# Antibody variants against a sigma-70 region 2 domain protein

The target is an RNA polymerase sigma-70 region 2 domain-containing protein from Sphingobacteriaceae, possibly just one domain: MEKLVITQLDDTELQTQFSGFYRDNFLKVKLTLVFMGVDEETAKDISQEAFAKLWSAWTQFETDAARMGFMKVVSKNLWIDRCRKSKYEGMYLSEAAYANSLSSDMLYYKELLEATEKALEPFKDDYRKIYFEIKLNGCSYKEVSERFQINIKTLERHMTKMSKTVRGYLEKYYAHLSLLVVLLNF

Starting antibody Fv, each chain numbered sequentially: VH: EVQLVESGGGLVQPGGSLRLSCAASGFTISDYEIHWVRQAPGQGLEWVAYIELENGIISYADSVKGRFTISADTSKNTAYLQMNSLRAEDTAVYYCARADSEITESGLSDYFGYWGQGTLVTVSS VL: DIQMTQSPSSLSASVGDRVTITCRASQSISSDVAWYQQKPGKAPKLLIYSTSTLQSGVPSRFSGSRSGTDFTLTISSLQPEDFATYYCQQEDWYNDGFTFGQGTKVEIK

Co-folded model of the target and the binder:
């Protein structure tokens, strides 16, 4: 499967937006599939295909959070489709168990987001916004640096401290999420 | 007990090089930022550089960028400041310090709770 | 263009006097300030962090406060051992790194 070549892009700004989102989120999508038990090569292929579908629908979404929601649904469907085409009969019988696994993964991810909000409650609103823009909304350090008028090295330093706070909180109160925290680089 | 001990200062000619060491005890340097702060004779404090080891974050003051390199060896629990292309204005007592942080209503608060005794660097013909 | 402006640059006072040192941040970002005491030939010593919190072992005659971008160190009753130079410090939000005020030398009359 070829990576989507942005030859049909009529606007350089749209291409730049998509390329930034792709770079920031490709590994997250691939690792989510690997966590669900998809082999790394297949997870890479599904992720690439899902991003190609996102490009075709790019302007239908107003936020990067909506785009990530689309990516999760599409990647799940692409995996299910490959399972249905498998010669292995056990894969078909496992479809309900696999769908349940995908549902469980989404519940853990939602719990991670809620726990992260709790961990960041002591931080001033601008710090919390910065954390979510980078970790959850896929914004680049450069983009956030410019938007919040913060030196990029200072931003990196603050992200390090906020990430330590979040990880410490999750380790203390949400130990069952520790693998997800590592896989998503939280 | 937290301690920081600098070493490696001395007399050097302009254009020369020196390597300063900051040996830490009572804590693991990879858990904290290590900073260098200098003070020219009769002058105030000037921040020089820091290293944060867990994420590889390094920063330098504009006055030393391109000439100084901060590094660390976690197996020796020691930070280093390699100073190249030294100038007369680099003459100072060099302190290493551990930065501590806490969360406040203002956000993150950073301060230097522990300092070494300092090591003198003299750049003179 | 100075990142922290500390005033006065020096002062003379008698034992028992109330001493006030002010540090103005040139940036409008709400950041905390730390205060340090330095005696000749010694490393700086942390007095106050997070604007108003006394470091362990620092006498209660030292206090810190804030009004907007103006930060104040107060010594309520100056003692002979308080003869020293005092520095404020904060993180530079706009330009990477950290800044110190230029210092205030407190001399005992």
């Amino acid at each position: 499967m070829e990576k989507l070549v942005i030859t049909q892009l009529d606007d350089t700004e749209l291409q730049t937006q998509f390329s930034g989102f792709y770079r920031d989120n490709f590994l997250k999508v691939k690792l989510t599939l690997v966590f669900m038990g998809v082999d790394e090569e297949t997870a890479k292929d599904i992720s690439q295909e899902a991003f190609a579908k996102l490009w075709s629908a790019w302007t239908q979404f107003e936020t990067d959070a909506a785009r990530m929601g689309f990516m999760k649904v599409v990647s799940k469907n692409l995996w299910i489709d490959r399972c249905r085409k498998s010669k292995y009969e056990g894969m078909y019988l496992s479809e309900a168990a696999y769908a349940n696994s995908l549902s469980s993964d989404m519940l853990y991810y939602k719990e991670l987001l809620e726990a992260t909000e709790k961990a960041l409650e002591p931080f001033k609103d601008d710090y919390r916004k910065i954390y979510f823009e980078i970790k959850l909304n896929g914004c680049s350090y450069k983009e956030v640096s410019e938007r919040f008028q913060i030196n990029i090295k200072t931003l990196e330093r603050h992200m390090t401290k906020m990430s330590k706070t979040v990880r410490g909180y999750l380790e203390k109160y949400y130990a069952h999420l520790s693998l997800l925290v590592v896989l998503l680089n939280f | 007990e937290v301690q920081l001990v600098e070493s490696g200062g001395g007399l050097v000619q302009p254009g020369g090089s020196l390597r300063l060491s900051c040996a830490a005890s009572g804590f693991t340097i990879s858990d904290y930022e290590i900073h260098w702060v200098r003070q020219a004779p009769g002058q105030g404090l000037e921040w020089v550089a820091y290293i944060e080891l867990e994420n590889g974050i390094i920063s330098y003051a504009d006055s030393v960028k391109g000439r100084f390199t901060i590094s660390a060896d976690t197996s020796k629990n020691t930070a280093y400041l390699q100073m190249n292309s030294l100038r007369a204005e680099d003459t100072a007592v060099y302190y290493c310090a551990r930065a501590d942080s806490e969360i406040t209503e203002s956000g993150l608060s950073d301060y230097f709770g522990y300092w070494g005794q300092g090591t003198l660097v003299t750049v003179s013909s | 263009d100075i990142q922290m402006t500390q005033s006065p640059s020096s002062l003379s006072a008698s034992v028992g006097d109330r001493v006030t040192i002010t540090c103005r941040a040139s940036q409008s970002i709400s950041s905390d300030v730390a205060w340090y005491q330095q005696k000749p030939g010694k490393a700086p010593k942390l007095l106050i962090y997070s604007t108003s919190t006394l470091q362990s072992g620092v006498p209660s005659r030292f206090s810190g406060s804030r009004s907007g971008t103006d930060f104040t160190l107060t010594i309520s009753s100056l003692q002979p051992e308080d003869f020293a130079t005092y520095y404020c410090q904060q993180e530079d939000w706009y330009n990477d790194g950290f800044t110190f005020g230029q210092g205030t030398k407190v001399e005992i009359k």

All structures and binding effects here are computed estimates, presumably reasonable but never measured.

## Heavy p.Leu108Ile

Heavy Leu108, in CDR-H3, rests against target Phe123, Tyr127, His158 and Lys161. What does its isomer do?

Prediction: The modelled interaction gets stronger, making this the current lead. Isoleucine keeps those contacts and adds a backbone hydrogen bond to Tyr127, perhaps because its branching repositions the loop.

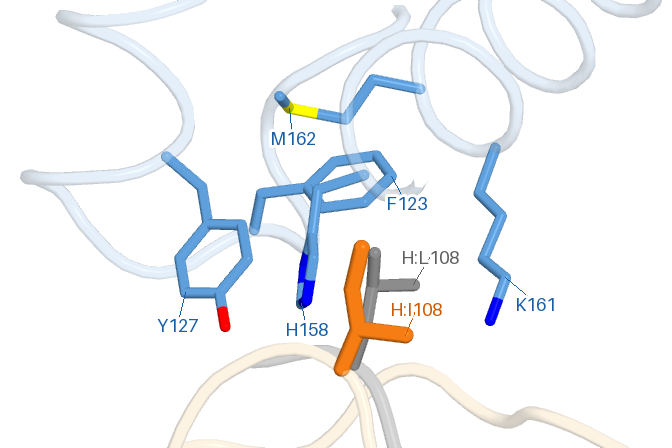
Heavy p.Leu108Ile (old side chain gray, new orange) beside target Phe123, Tyr127 and His158 (blue). Only one of the repeated predictions is pictured each time, with dashes for its possible hydrogen bonds; the text goes by what most predictions agree on, which may be fewer bonds.

## Light p.Ile29Phe

Light Ile29, in CDR-L1, makes no lasting target contact. What happens with a ring here?

Prediction: Predicted affinity falls, and isoleucine stays. Phenylalanine makes no lasting contact either, so contacts leave the loss unexplained.

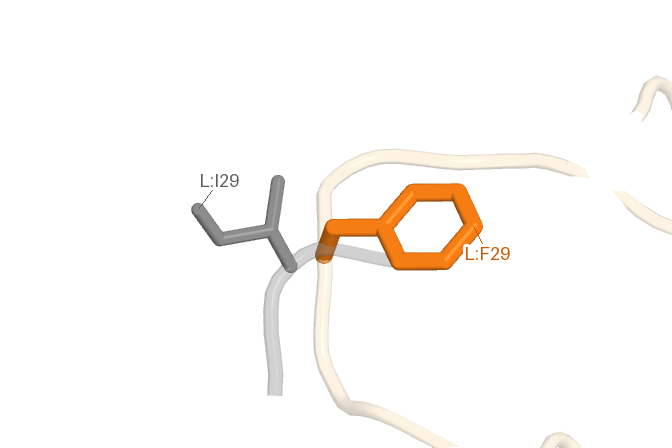
Light p.Ile29Phe, with no target residue close enough to draw.

## Heavy p.Tyr50Trp + p.Ile57Arg + p.Asp110Asn, light p.Asp96Asn

Heavy Tyr50 touches target Arg157, heavy Ile57 touches Glu156, and heavy Asp110 forms salt bridges with Arg157 and Lys161. Light Asp96 meets target Asn151 and Lys153. How does this variant fare?

Prediction: The predicted effect is strongly negative, and the swaps are dropped. No reliable pose emerges. Removing two acids and adding arginine probably suits this basic surface poorly.

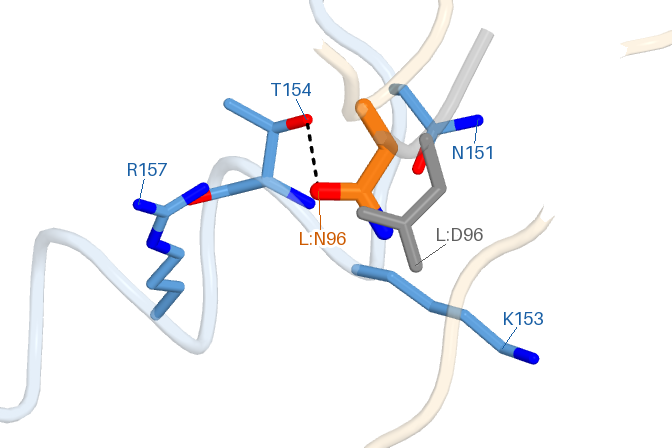
Light p.Asp96Asn beside target Asn151, Lys153 and Arg157.

## Heavy p.Ser101Lys + p.Ser106Ile + p.Gly107Gln, light p.Tyr94Trp

Heavy Ser101 hydrogen-bonds to target Lys161, heavy Ser106 and Gly107 graze Lys124 and Tyr127, and light Tyr94 meets Gln149. What do larger residues bring?

Prediction: Predicted affinity falls sharply, so none is kept. The antibody's placement becomes uncertain, possibly through repulsion between lysines or crowding of the loop.

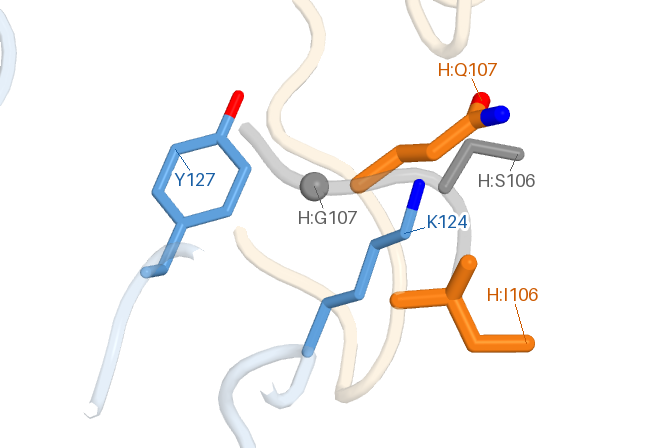
Heavy p.Ser106Ile + p.Gly107Gln overlaid on the earlier pose, near target Lys124 and Tyr127.

## Heavy p.Glu52Asp + p.Asn55Ser + p.Thr104Ser + p.Ile108Leu

Heavy Glu52 brushes target Thr160 and Lys164, heavy Asn55 hydrogen-bonds to Thr160, and heavy Thr104 brushes Pro122. Heavy Ile108 holds its Tyr127 bond. Do conservative swaps matter?

Prediction: The predicted effect is neutral, and the current lead stands. The Thr160 and Tyr127 hydrogen bonds disappear, suggesting neither is essential.

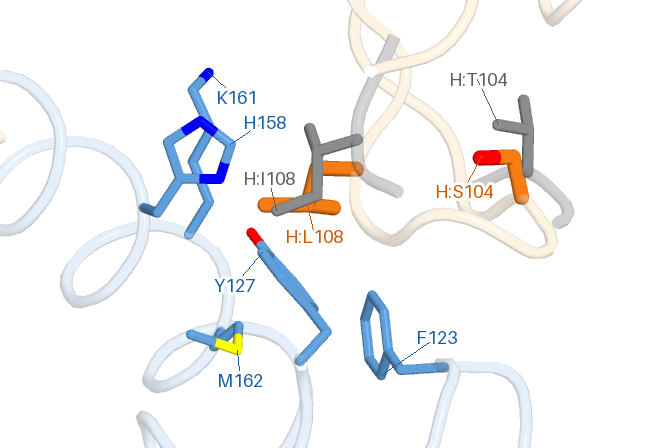
Heavy p.Ile108Leu + p.Thr104Ser near target Phe123, Tyr127 and His158.

## Heavy p.Ile58Met + p.Ile108Leu + p.Asp110Asn, light p.Glu91Met

Heavy Ile58's backbone bonds to target Lys153, and heavy Ile108 lies against Tyr127. Heavy Asp110 and light Glu91 both pair with target Arg157. What follows?

Prediction: The modelled interaction gets much weaker, and the variant is discarded. It has no dependable pose, plausibly because Arg157 loses two acidic partners together.

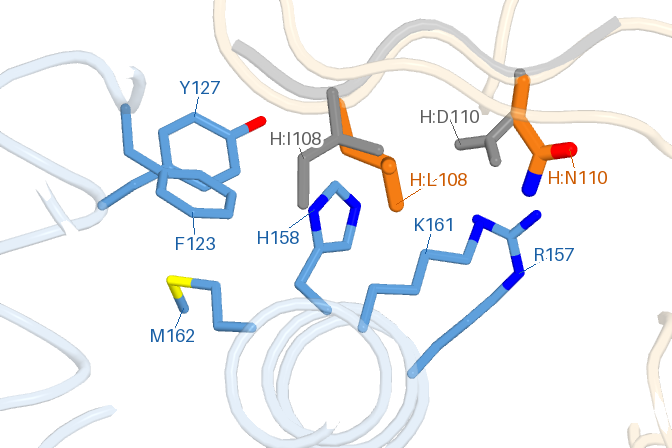
Heavy p.Ile108Leu + p.Asp110Asn overlaid on the earlier pose, near target Tyr127, Arg157 and Lys161.

## Heavy p.Glu52Asp + p.Ile103Val + p.Asp110Thr, light p.Glu91Asp

Heavy Glu52 skims target Thr160, and heavy Ile103 covers Pro122 and Phe123. Heavy Asp110 and light Glu91 share target Arg157. How do smaller residues compare?

Prediction: Predicted affinity holds steady, leaving the current lead in place. Light Asp91 preserves the Arg157 salt bridge and heavy Thr110 hydrogen-bonds to that arginine, which probably cushions the lost charge.

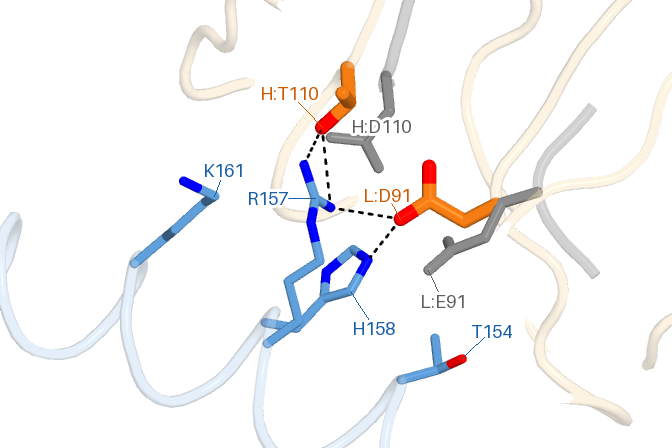
Light p.Glu91Asp and heavy p.Asp110Thr beside target Arg157, His158 and Lys161.

## Light p.Glu91Arg

Light Glu91, in CDR-L3, forms a salt bridge with target Arg157 and a hydrogen bond with His158. What does reversing its charge do?

Prediction: This swap alone has a strongly negative predicted effect, so glutamate stays. No convincing pose remains, most likely because the longer, positive side chain repels Arg157.

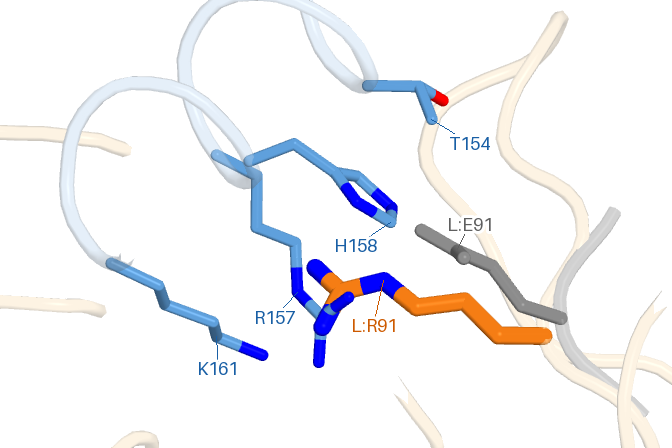
Light p.Glu91Arg overlaid on the earlier pose, near target Arg157 and His158.

## Heavy p.Ile57Leu, light p.Ile29Phe + p.Trp93Ser + p.Tyr94Arg

Heavy Ile57 touches target Glu156, while light Ile29 has no steady partner. Light Trp93 covers target Tyr127, Ile150 and His158, and light Tyr94 meets Gln149. What does rearranging the aromatics do?

Prediction: Predicted affinity rises, and this becomes the current lead. Light Phe29 now nestles against target Asp126, Tyr127, Ile130 and Ile150, while light Ser93 retains a backbone bond to Asn151. Heavy Leu57 also reaches target Arg157. Phenylalanine was unfavorable alone, so removing tryptophan may open room for it, though no swap is isolated here.

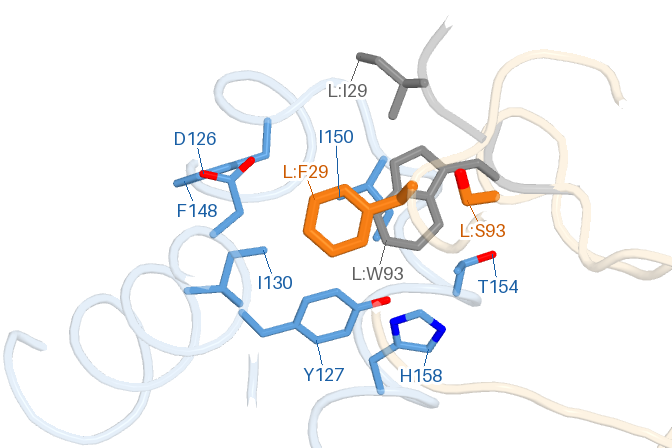
Light p.Trp93Ser + p.Ile29Phe beside target Tyr127, Ile130 and Ile150.

## Heavy p.Glu33Pro + p.Tyr50Phe + p.Glu52Ile + p.Gly107Asp

Heavy Glu33 pairs with target Arg157 and Lys161, and heavy Tyr50 leans on Arg157. Heavy Glu52 grazes target Thr160, and heavy Gly107 grazes Lys124 and Tyr127. What is the combined effect?

Prediction: A large fall in predicted affinity rules this variant out. Its pose is unresolved; proline cannot replace glutamate's salt bridges and may distort CDR-H1.

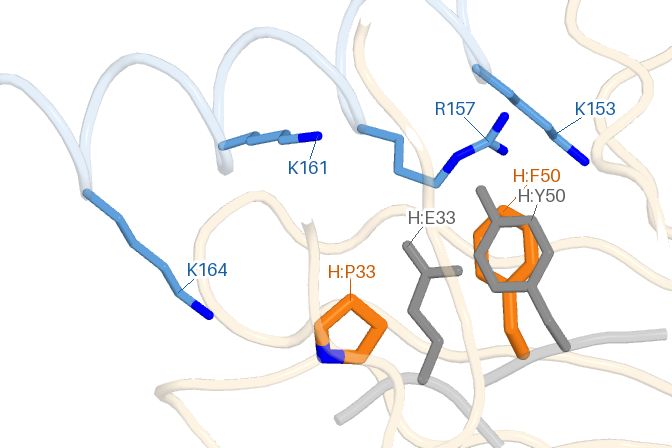
Heavy p.Glu33Pro + p.Tyr50Phe beside target Arg157 and Lys161.

## Heavy p.Tyr50His + p.Leu57Phe + p.Ser101Arg + p.Thr104Val

Heavy Tyr50 and Leu57 contact target Arg157, heavy Ser101 bonds to Lys161, and heavy Thr104 skims Pro122. Which way does the prediction move?

Prediction: The modelled interaction gets far weaker, and nothing carries forward. No pose is trustworthy. A positive charge facing target Lys161 is again a suspect.

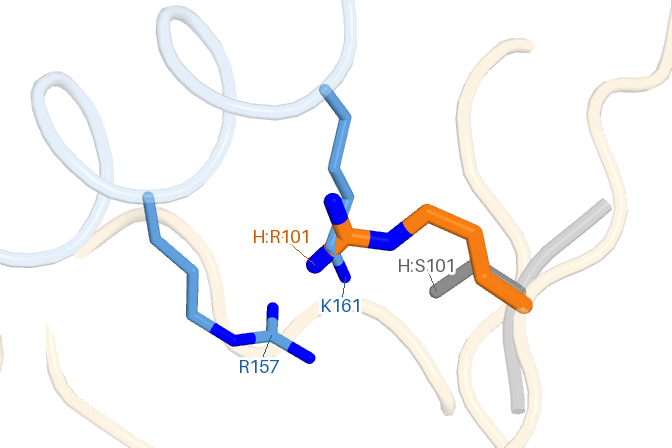
Heavy p.Ser101Arg overlaid on the earlier pose, near target Arg157 and Lys161.

## Heavy p.Asp110Thr

Heavy Asp110 bridges target Arg157 and Lys161. What does threonine do on its own?

Prediction: Predicted affinity is about unchanged, and the current lead remains. Threonine only brushes Arg157, but heavy Tyr50 gains a hydrogen bond to it. The remaining acids apparently suffice.

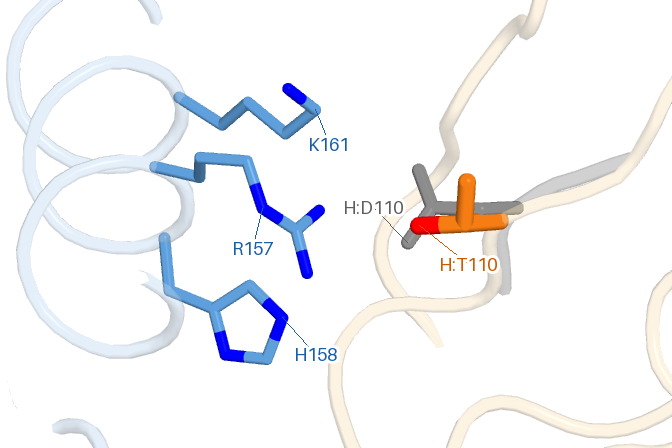
Heavy p.Asp110Thr beside target Arg157, His158 and Lys161.

## Heavy p.Glu52Tyr + p.Ser101Thr + p.Thr104Ser + p.Asp110Thr

Heavy Glu52 and Thr104 skim target Thr160 and Pro122, respectively. Heavy Ser101 bonds to target Lys161, and heavy Asp110 pairs with Arg157 and Lys161. How do four hydroxyl-bearing replacements fare?

Prediction: The predicted effect is positive, and all four enter the current lead. Heavy Tyr52 lies across target Arg157, Thr160 and Lys161, heavy Thr101 keeps the Lys161 bond, and heavy Ser104 bonds backbone to backbone with Lys124. The ring plausibly helps by covering long basic side chains, but the credit cannot be separated.

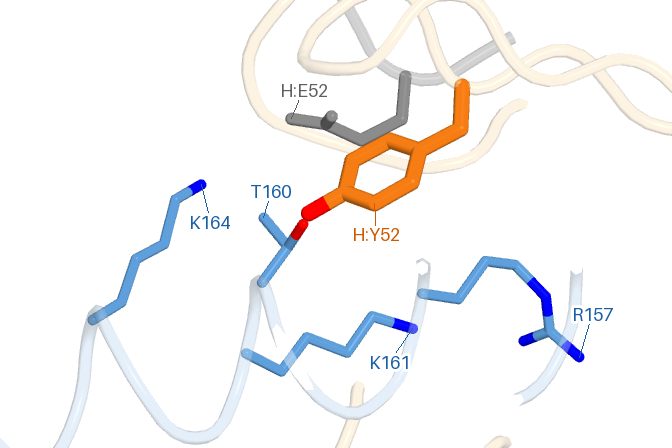
Heavy p.Glu52Tyr beside target Arg157, Thr160 and Lys161.

## Heavy p.Glu105Lys

Heavy Glu105 touches target Pro122 and bonds to its backbone. Does charge matter here?

Prediction: The predicted effect is negligible, so glutamate stays. Lysine keeps both contacts and bonds to target Glu121's backbone, a gain perhaps offset by nearby, like-charged Arg128.

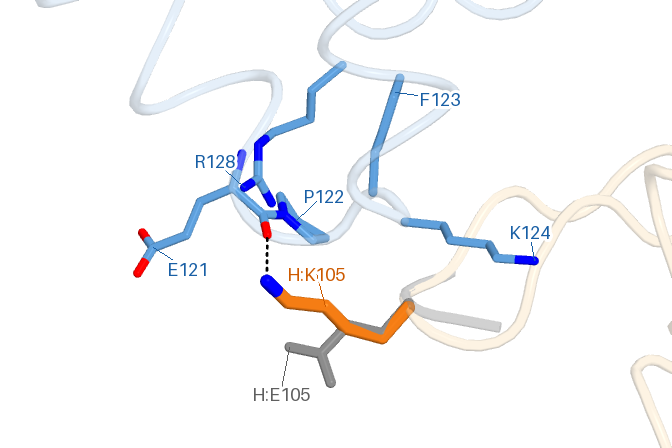
Heavy p.Glu105Lys beside target Glu121, Pro122 and Arg128.

## Heavy p.Tyr50Gln + p.Glu105Leu + p.Ile108Ala, light p.Glu91Val

Heavy Tyr50 and light Glu91 bond to target Arg157. Heavy Glu105 meets target Pro122, and heavy Ile108 contacts Tyr127, His158 and Met162. What results?

Prediction: Predicted affinity falls steeply, and the current lead is retained. The antibody shifts to another site, with heavy Leu105 against target Phe70 and Val73, probably because several anchors vanish together.

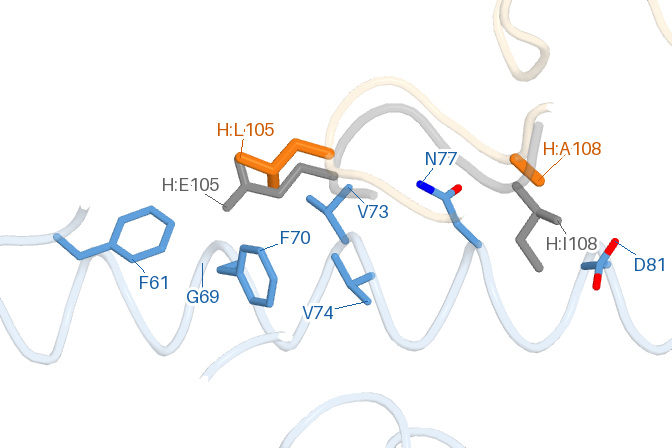
Heavy p.Glu105Leu + p.Ile108Ala in an overlay with target Phe70, Val73 and Asn77.

## The design and its target

The best design overall is: VH: EVQLVESGGGLVQPGGSLRLSCAASGFTISDYEIHWVRQAPGQGLEWVAYIYLENGLISYADSVKGRFTISADTSKNTAYLQMNSLRAEDTAVYYCARADTEISESGISTYFGYWGQGTLVTVSS VL: DIQMTQSPSSLSASVGDRVTITCRASQSFSSDVAWYQQKPGKAPKLLIYSTSTLQSGVPSRFSGSRSGTDFTLTISSLQPEDFATYYCQQEDSRNDGFTFGQGTKVEIK

It carries heavy p.Glu52Tyr + p.Ile57Leu + p.Ser101Thr + p.Thr104Ser + p.Leu108Ile + p.Asp110Thr and light p.Ile29Phe + p.Trp93Ser + p.Tyr94Arg. Its predicted affinity is far above the start's, with moderate confidence in the interface.

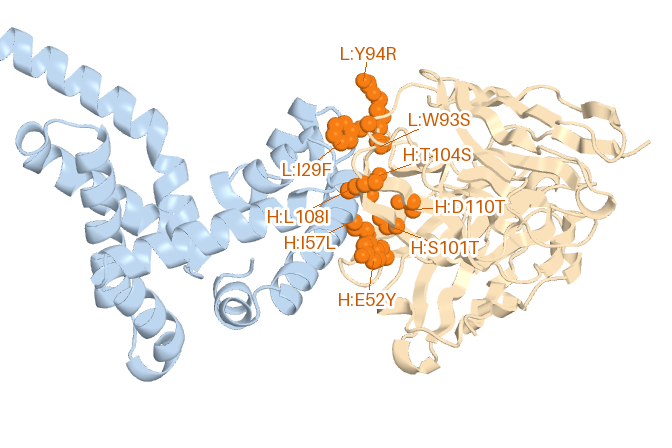
The final complex, target pale blue and antibody pale orange, with changed side chains as orange spheres.

The predictions favor surrounding target Arg157 and Lys161 with acids at heavy 33 and light 91 and 96, tyrosines at heavy 50 and 52, and a small hydroxyl residue at heavy 101. Heavy 110 need not be acidic.

For the target's hydrophobic patch around Tyr127 and Ile150, they favor isoleucine at heavy 108 and phenylalanine at light 29, the latter accompanied by a small residue at light 93.

They disfavor arginine at light 91 and, less certainly because other swaps came along, a basic residue at heavy 101, replacing heavy Tyr50, or removing several acidic partners of target Arg157 at once.